Scientist: The target is ADP-ribosylation/crystallin J1 from Caulobacter.

Target sequence: MTSVTLYQPVGLEELQAIKASDWRAFPPHDIEQPVFRPVTSEAFAAQLARDWNAAHTTYRRGYVVQFAVSKTFLDAYENKVSGTPGHEEYWIPSEDLSLLNAAIQGQIAVAGTFAGHDAEYRKLNETHA

Starting nanobody, numbered sequentially: QVQLVESGGGLVQAGGSLRLSCAASGFTDRVWRMEWYRQAPGKEREGVAYIYRYGHGTRYADSVKGRFTISRDNAKNTVYLQMNSLKPEDTAVYYCNVQVLDFSGKSYGYWGQGTQVTVSA

Modelled complex:
């Protein structure tokens, strides 16, 4: 079975909900967040989280999580190409989030976190290349 | 400049068919869902069908299931509504709507001007 590794920047509240699911599910989003947009690289996920913090007045402790999802599920969704390699993302309607969660293979893992208020990204473990 | 241009409306006899088109321009890479609505005289605007720009989601109002088919051509940023087995109750102005994500991830809807469909007995 073929899988694709995806990355998502999350805040502490989202991470706590993921943990409560035994690391198996992203929490439901409300109507203010109609599209779930995981990305294909850890570096891009970290950049998105950093850019969000820079655009807001309140520092938010941030994490990048990684997860494997079946390619069969993802084939139903066209990769949104930004025209820049390494900046690809999938757009999955939030009403399909339960289908995404069912297609996750294994557990969602923390890939890294932002250290302190300076927004320095720190990988938690050596990545598997 | 954001524009939605609907076409394909007209007068048709009951049992006939029409194909509506809606071409979107000015915001093509952030449209995520494309929709058809209709409004009959004296009634509120109601959803008819929608389709995701990316992925396999379609939804239909119960009153049109099996008769109407929504489809898209992403290269042309165009959504279509194939309307078969038309009934006088389908008489309405049909509106295209597109849902566009802003950079914060919130969605905003944009409406076309509408196209009249009239189904005679």
């Amino acid at each position: 079975m073929t899988s694709v590794t995806l990355y998502q920047p999350v805040g502490l509240e989202e991470l706590q909900a993921i943990k409560a699911s035994d690391w198996r599910a992203f929490p439901p989003h409300d109507i203010e967040q109609p599209v779930f947009r995981p990305v294909t690289s850890e570096a891009f996920a970290a950049q998105l989280a950093r850019d969000w913090n820079a655009a807001h007045t309140t520092y938010r402790r941030g994490y990048v999580v990684q997860f494997a999802v079946s390619k069969t599920f993802l084939d139903a969704y066209e990769n949104k190409v930004s025209g820049t390699p390494g900046h690809e993302e999938y757009w999955i309607p939030s009403e399909d989030l339960s289908l995404l969660n069912a297609a996750i293979q294994g557990q969602i893992a923390v890939a890294g976190t932002f250290a302190g208020h300076d927004a320095e990204y720190r990988k938690l473990n050596e990545t598997h290349a | 400049q954001v524009q939605l241009v609907e076409s394909g409306g007209g007068l048709v006899q009951a049992g006939g068919s029409l194909r509506l088109s809606c071409a979107a321009s000015g915001f093509t890479d952030r449209v995520w869902r494309m929709e058809w609505y209709r409004q009959a005289p004296g009634k509120e605007r109601e959803g008819v069908a929608y389709i995701y720009r990316y992925g396999h989601g379609t939804r239909y109002a119960d009153s049109v299931k099996g008769r109407f088919t929504i489809s898209r051509d992403n290269a042309k940023n165009t959504v279509y509504l194939q309307m078969n087995s038309l009934k006088p109750e389908d008489t309405a102005v049909y509106y295209c709507n597109v849902q566009v994500l802003d950079f914060s991830g919130k969605s905003y809807g944009y409406w076309g001007q509408g196209t009249q469909v009239t189904v005679s007995a």

All structures and binding outcomes here come from computation, not measurement.

What does Y52R+S107L do to the nanobody?

Colleague: It is predicted to diminish binding sharply. Binder Y52, in CDR2, rests against target P93 and E95 and hydrogen-bonds to E95, while S107, in CDR3, only grazes target P34. The variant has no reliable placement on the target. Arginine might seem a good partner for glutamate, but losing the ring against proline may matter more.

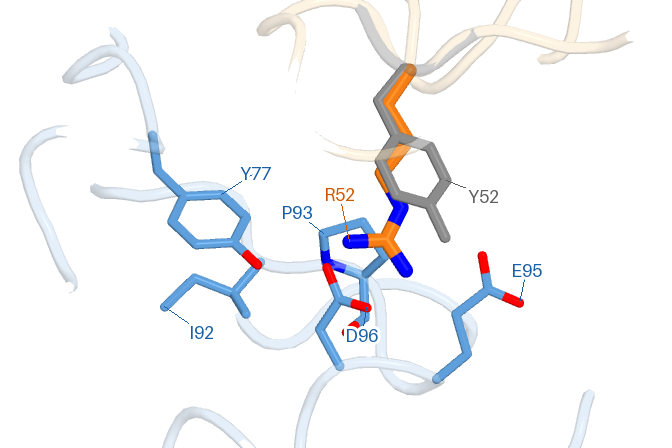
Y52R overlaid on the earlier pose near target P93, E95 and D96, with the old side chain gray, the new one orange and the target blue. Throughout, dashed lines are the polar contacts of just the one model drawn; some don't hold up in repeat predictions, and the text doesn't count them.

Scientist: And Y54W+K106N?

Colleague: Predicted binding diminishes. In CDR2, Y54 lies against target E78 and W91, but tryptophan keeps only E78. In CDR3, N106 replaces a faint contact with target E32 by a hydrogen bond to Q33, and binder L101 reaches target R37. Those gains may not offset losing the aromatic contact with W91.

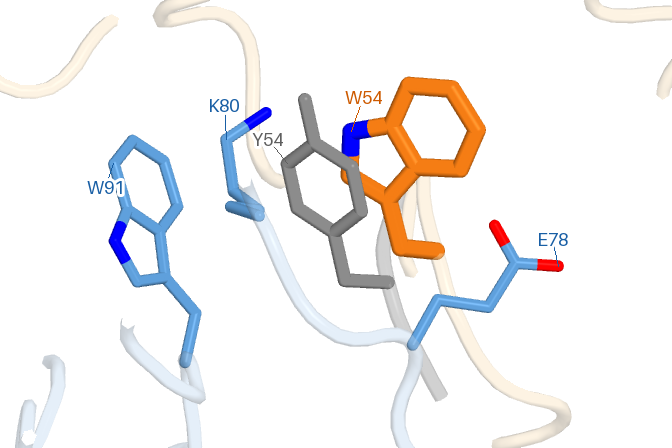
Y54W with target E78, K80 and W91.

Scientist: How does Y50N+S107K fare?

Colleague: It is predicted to diminish binding greatly, leaving the pose uncertain. Y50, in CDR2, hydrogen-bonds to target E95, and asparagine may be too short to reach. Lysine also puts a long, charged chain beside target P34, so either substitution could be responsible.

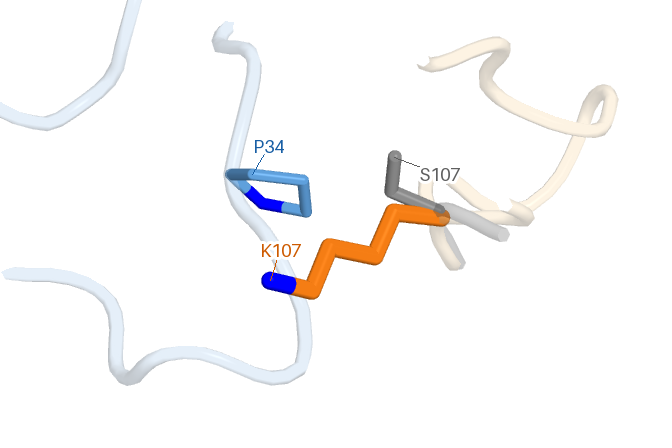
S107K overlaid on the earlier pose beside target P34.

Scientist: What about R30S+Y52R+S107R?

Colleague: Modelled binding diminishes steeply, with no dependable pose. In CDR1, R30 sits near the target's positive R37 and K80 but also leans on W91. Serine would remove the repulsion along with that packing. Both Y52R variants also change S107, so their effects remain entangled. The starting nanobody is still the working design.

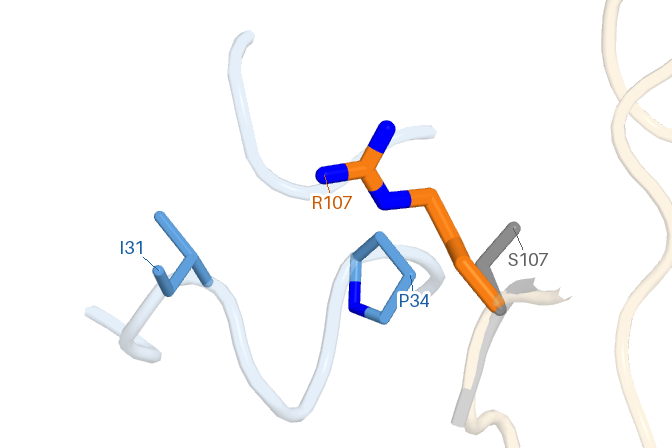
S107R overlaid on the earlier pose near target I31 and P34.

Scientist: What happens with G105D?

Colleague: It is predicted to boost binding, and it enters the working design. This CDR3 glycine only skims target E32, Q33, P34 and R37, whereas aspartate forms a salt bridge with R37. Binder S104 also gains a hydrogen bond to target H56, and the binder's own H56 trades packing for a backbone hydrogen bond with target A76. The charge pair is the likeliest source of the gain.

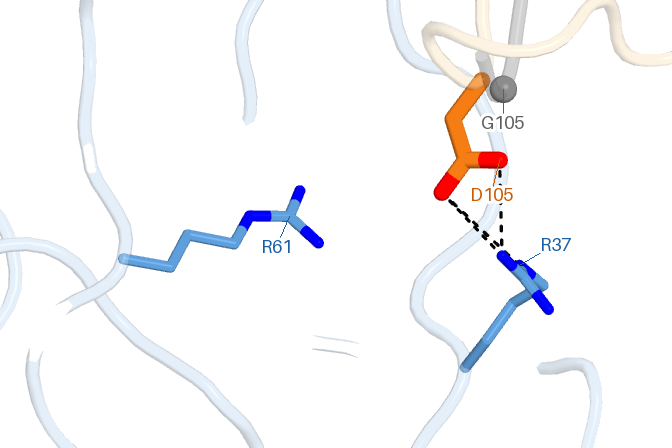
G105D with target R37 and R61.

Scientist: And G55D?

Colleague: That substitution is predicted to diminish binding severely. G55, in CDR2, lightly brushes target A76, Y77 and E78, and the variant cannot be placed with confidence. With target E78 and D96 nearby, charge repulsion is a plausible cause.

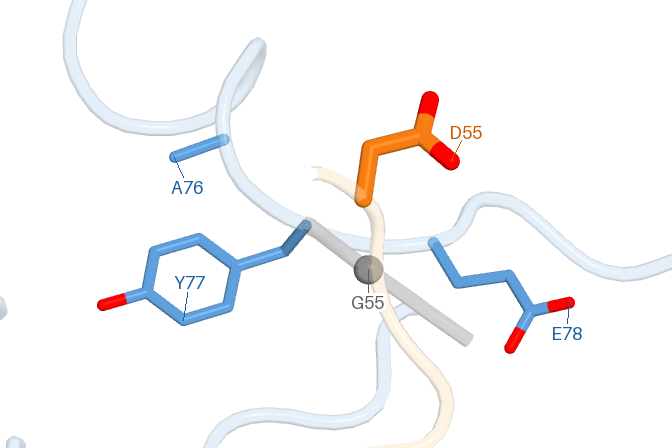
G55D with target A76, Y77 and E78.

Scientist: How about G55F+S104W?

Colleague: The pair diminishes predicted binding. F55 settles against target Y77, W91 and P93. In CDR3, W104 keeps the backbone hydrogen bond to target Q33 and swaps its bond to target H56 for packing against that helix-and-loop patch of W52, A55 and H56. However, binder W32, Y50 and H56 lose their links to target P93, E95 and A76 respectively. The added bulk may shift the surrounding interface.

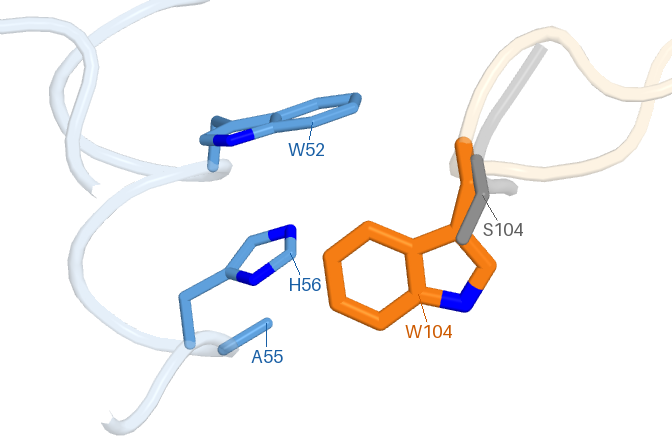
S104W with target W52, A55 and H56.

Scientist: What comes of G55M+F103V?

Colleague: Binding is predicted to diminish markedly, and no clear pose emerges. F103, in CDR3, covers target A55 and H56, which the smaller valine may fail to reach. Methionine also adds bulk at binder position 55, and this step cannot separate the effects.

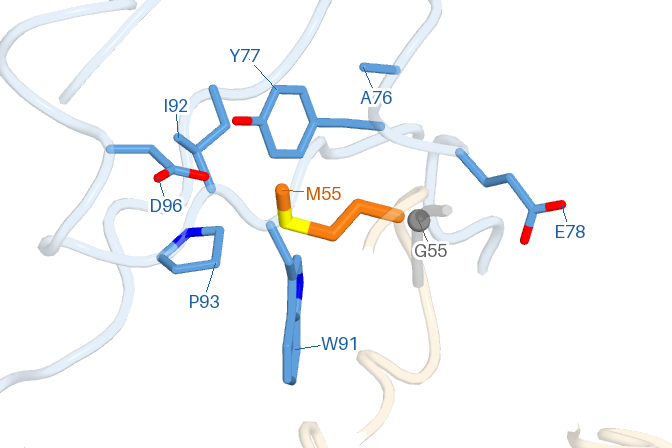
G55M overlaid on the earlier pose near target Y77, E78, W91 and P93.

Scientist: What does D29E+R30K do in CDR1?

Colleague: It is predicted to diminish binding a great deal, although both charges are preserved. D29 has only a glancing contact with target K80 and W91, and E29 makes a backbone hydrogen bond to K80. K30 remains near target R37 but loses arginine's packing against W91. Binder H56 gains packing with target A76, while binder W32 and Y50 lose P93 and E95. Arginine's flat end may suit tryptophan better than lysine does.

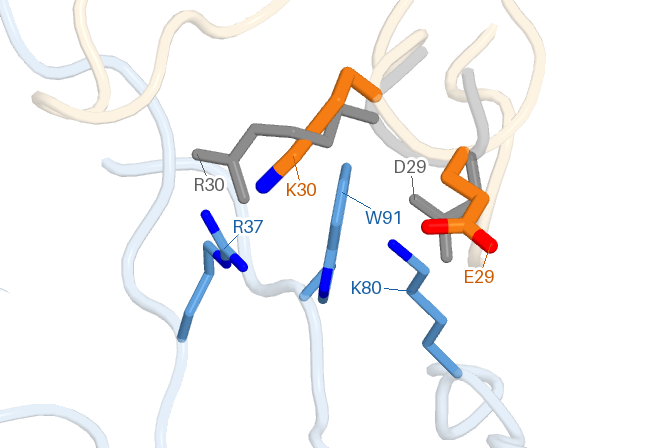
D29E+R30K with target R37, K80 and W91.

Scientist: And R30Y+Y54W+K106T?

Colleague: Predicted binding diminishes heavily, without a trustworthy pose. In the working design, R30 contacts target W91, Y54 contacts K80 and W91, and K106 now forms a salt bridge with target E32. Threonine cannot make that bridge, and the new rings may fit poorly around W91.

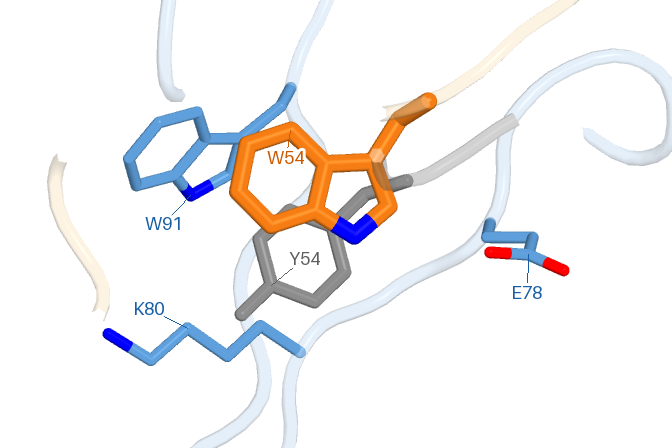
Y54W with target E78, K80 and W91.

Scientist: Where does Y54F+L101M+D105V lead?

Colleague: To greatly diminished binding in the prediction, and an unresolved pose. Y54 loses its hydroxyl beside target K80 and W91. Methionine changes the shape of L101, the CDR3 residue nestled against target P34, V35 and W91. Valine removes the charge that pairs with target R37, a likely contributor given the G105D step.

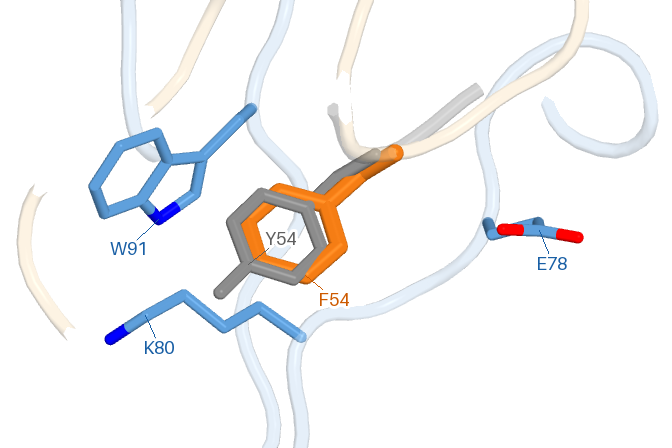
Y54F overlaid on the earlier pose near target E78, K80 and W91.

Scientist: What about L101Y alone?

Colleague: It is predicted to diminish binding drastically, and the nanobody has no convincing placement. Leucine's compact, branched chain suits the hydrophobic patch of target P34, V35 and W91. Tyrosine is longer, more rigid and polar at its tip, so it probably fits badly there.

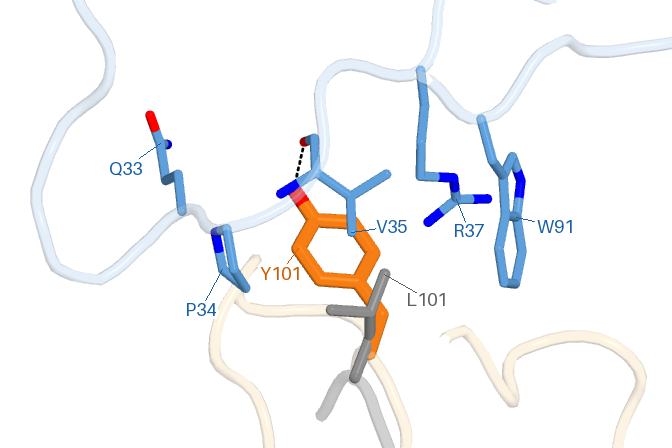
L101Y with target P34, V35, R37 and W91.

Scientist: How does Y52H+D105G+S107N compare?

Colleague: It diminishes modelled binding. H52 keeps tyrosine's contact with target P93 and hydrogen bond to E95, and N107 lies against target P34 as serine does. G105 gives up the R37 salt bridge, and binder S104 loses its hydrogen bonds to target Q33 and H56. The backbone bond to target A76 moves from binder H56 to G55. Undoing G105D is the likeliest cause, and the working design keeps its aspartate.

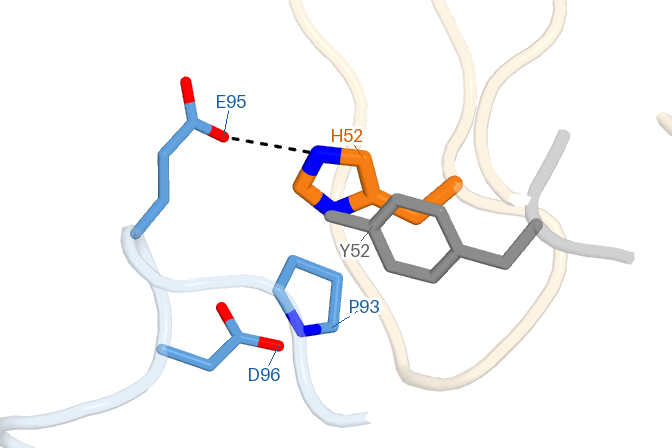
Y52H with target P93, E95 and D96.

Scientist: And T28I+Y52H+S104A?

Colleague: This step is predicted to boost binding, and all three substitutions join the working design. Position 28, in CDR1, has no persistent target contact before or after. H52 again preserves the P93 and E95 contacts. A104 keeps the backbone bond to target Q33, drops the bond to target H56 and touches target W52. That nonpolar contact may help, but no substitution can be credited individually.

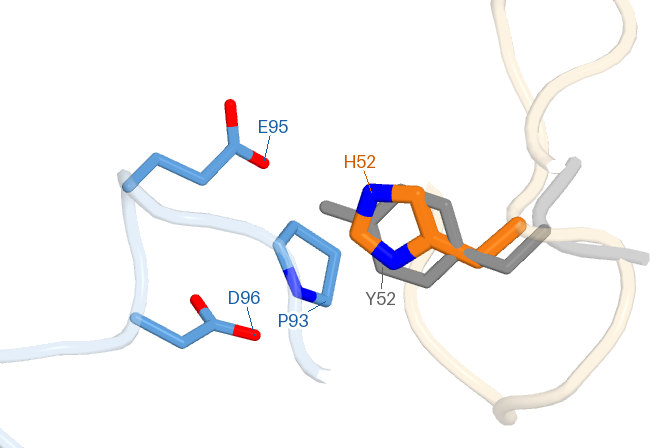
Y52H with target P93, E95 and D96.

Scientist: What follows from Y54P+L101G+A104G?

Colleague: A large drop: predicted binding diminishes and the pose becomes unreliable. Y54 contacts target K80 and W91 and now makes a backbone hydrogen bond with E78. Proline removes the aromatic ring and constrains that backbone. The glycines strip away L101's hydrophobic contacts and A104's contact with target W52, probably leaving too little packing.

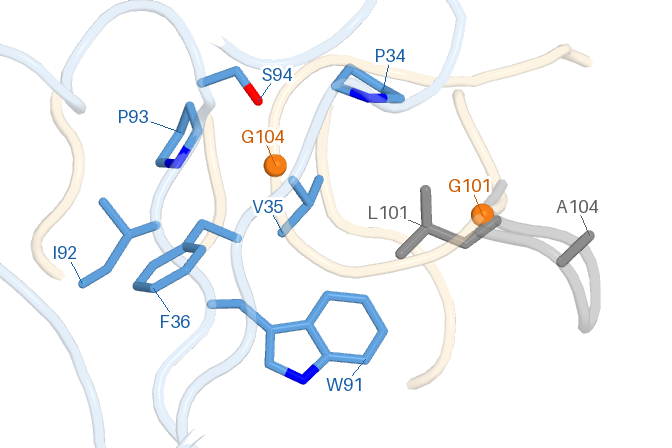
L101G+A104G overlaid on the earlier pose near target P34, V35, W91 and P93.

Scientist: What does G55K+A104Y do?

Colleague: It is predicted to boost binding, and both substitutions are kept. Where glycine makes little contact, K55 stretches along target Y77 and P93 and forms a salt bridge with D96. Y104 rests against target H56 in place of alanine's contacts with Q33 and W52. Binder H56 gains a hydrogen bond to target E78, and F103 gains packing with target A55. Meanwhile binder W32 loses P93, and Y50 and H52 lose their bonds to target E95. A positive charge at 55 would explain the contrast with aspartate, though Y104 may contribute too.

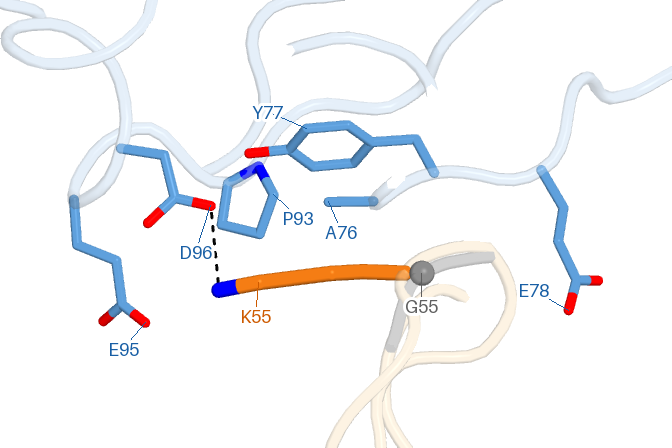
G55K with target Y77, E78, P93 and D96.

Scientist: Which design comes out best overall?

Colleague: That last one, carrying T28I+Y52H+G55K+S104Y+G105D. It is predicted to bind far better than the start, with a confidently modelled interface.

Final sequence: QVQLVESGGGLVQAGGSLRLSCAASGFIDRVWRMEWYRQAPGKEREGVAYIHRYKHGTRYADSVKGRFTISRDNAKNTVYLQMNSLKPEDTAVYYCNVQVLDFYDKSYGYWGQGTQVTVSA

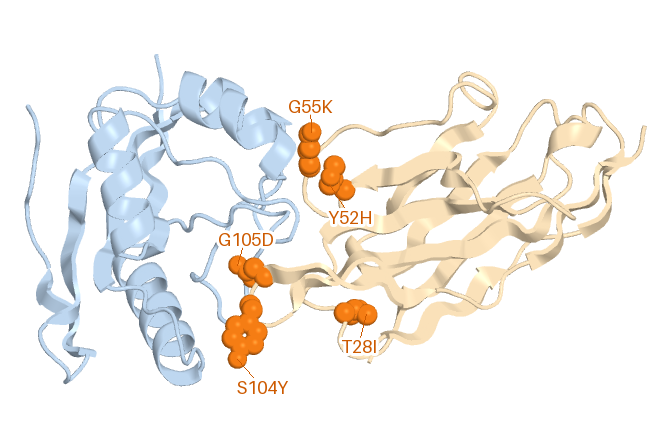
The final complex, with the target pale blue, the binder pale orange and side chains that differ from the start as orange spheres.

Scientist: So what does this target want from a binder?

Colleague: The predictions favor a hydrophobic center ringed by complementary charges. Binder W32 and L101 cover target P34, V35 and W91, with R30 and Y54 also against W91. A ring at 52, tyrosine or histidine, meets target P93, and aromatic F103 and Y104 cover target W52, A55 and H56.

Around that center, the best-supported choice is aspartate at 105, facing target R37. The final model also pairs binder K55 with target D96, K106 with E32, D29 with K80 and framework R72 with E78. Hydrogen bonds to target E95 appear dispensable in that design.

The predictions argue most directly against aspartate at 55 and tyrosine at 101. Replacing R30 or Y54, putting arginine at 52, shrinking F103 or enlarging S107 also looks unfavorable, though that evidence comes only from combined substitutions.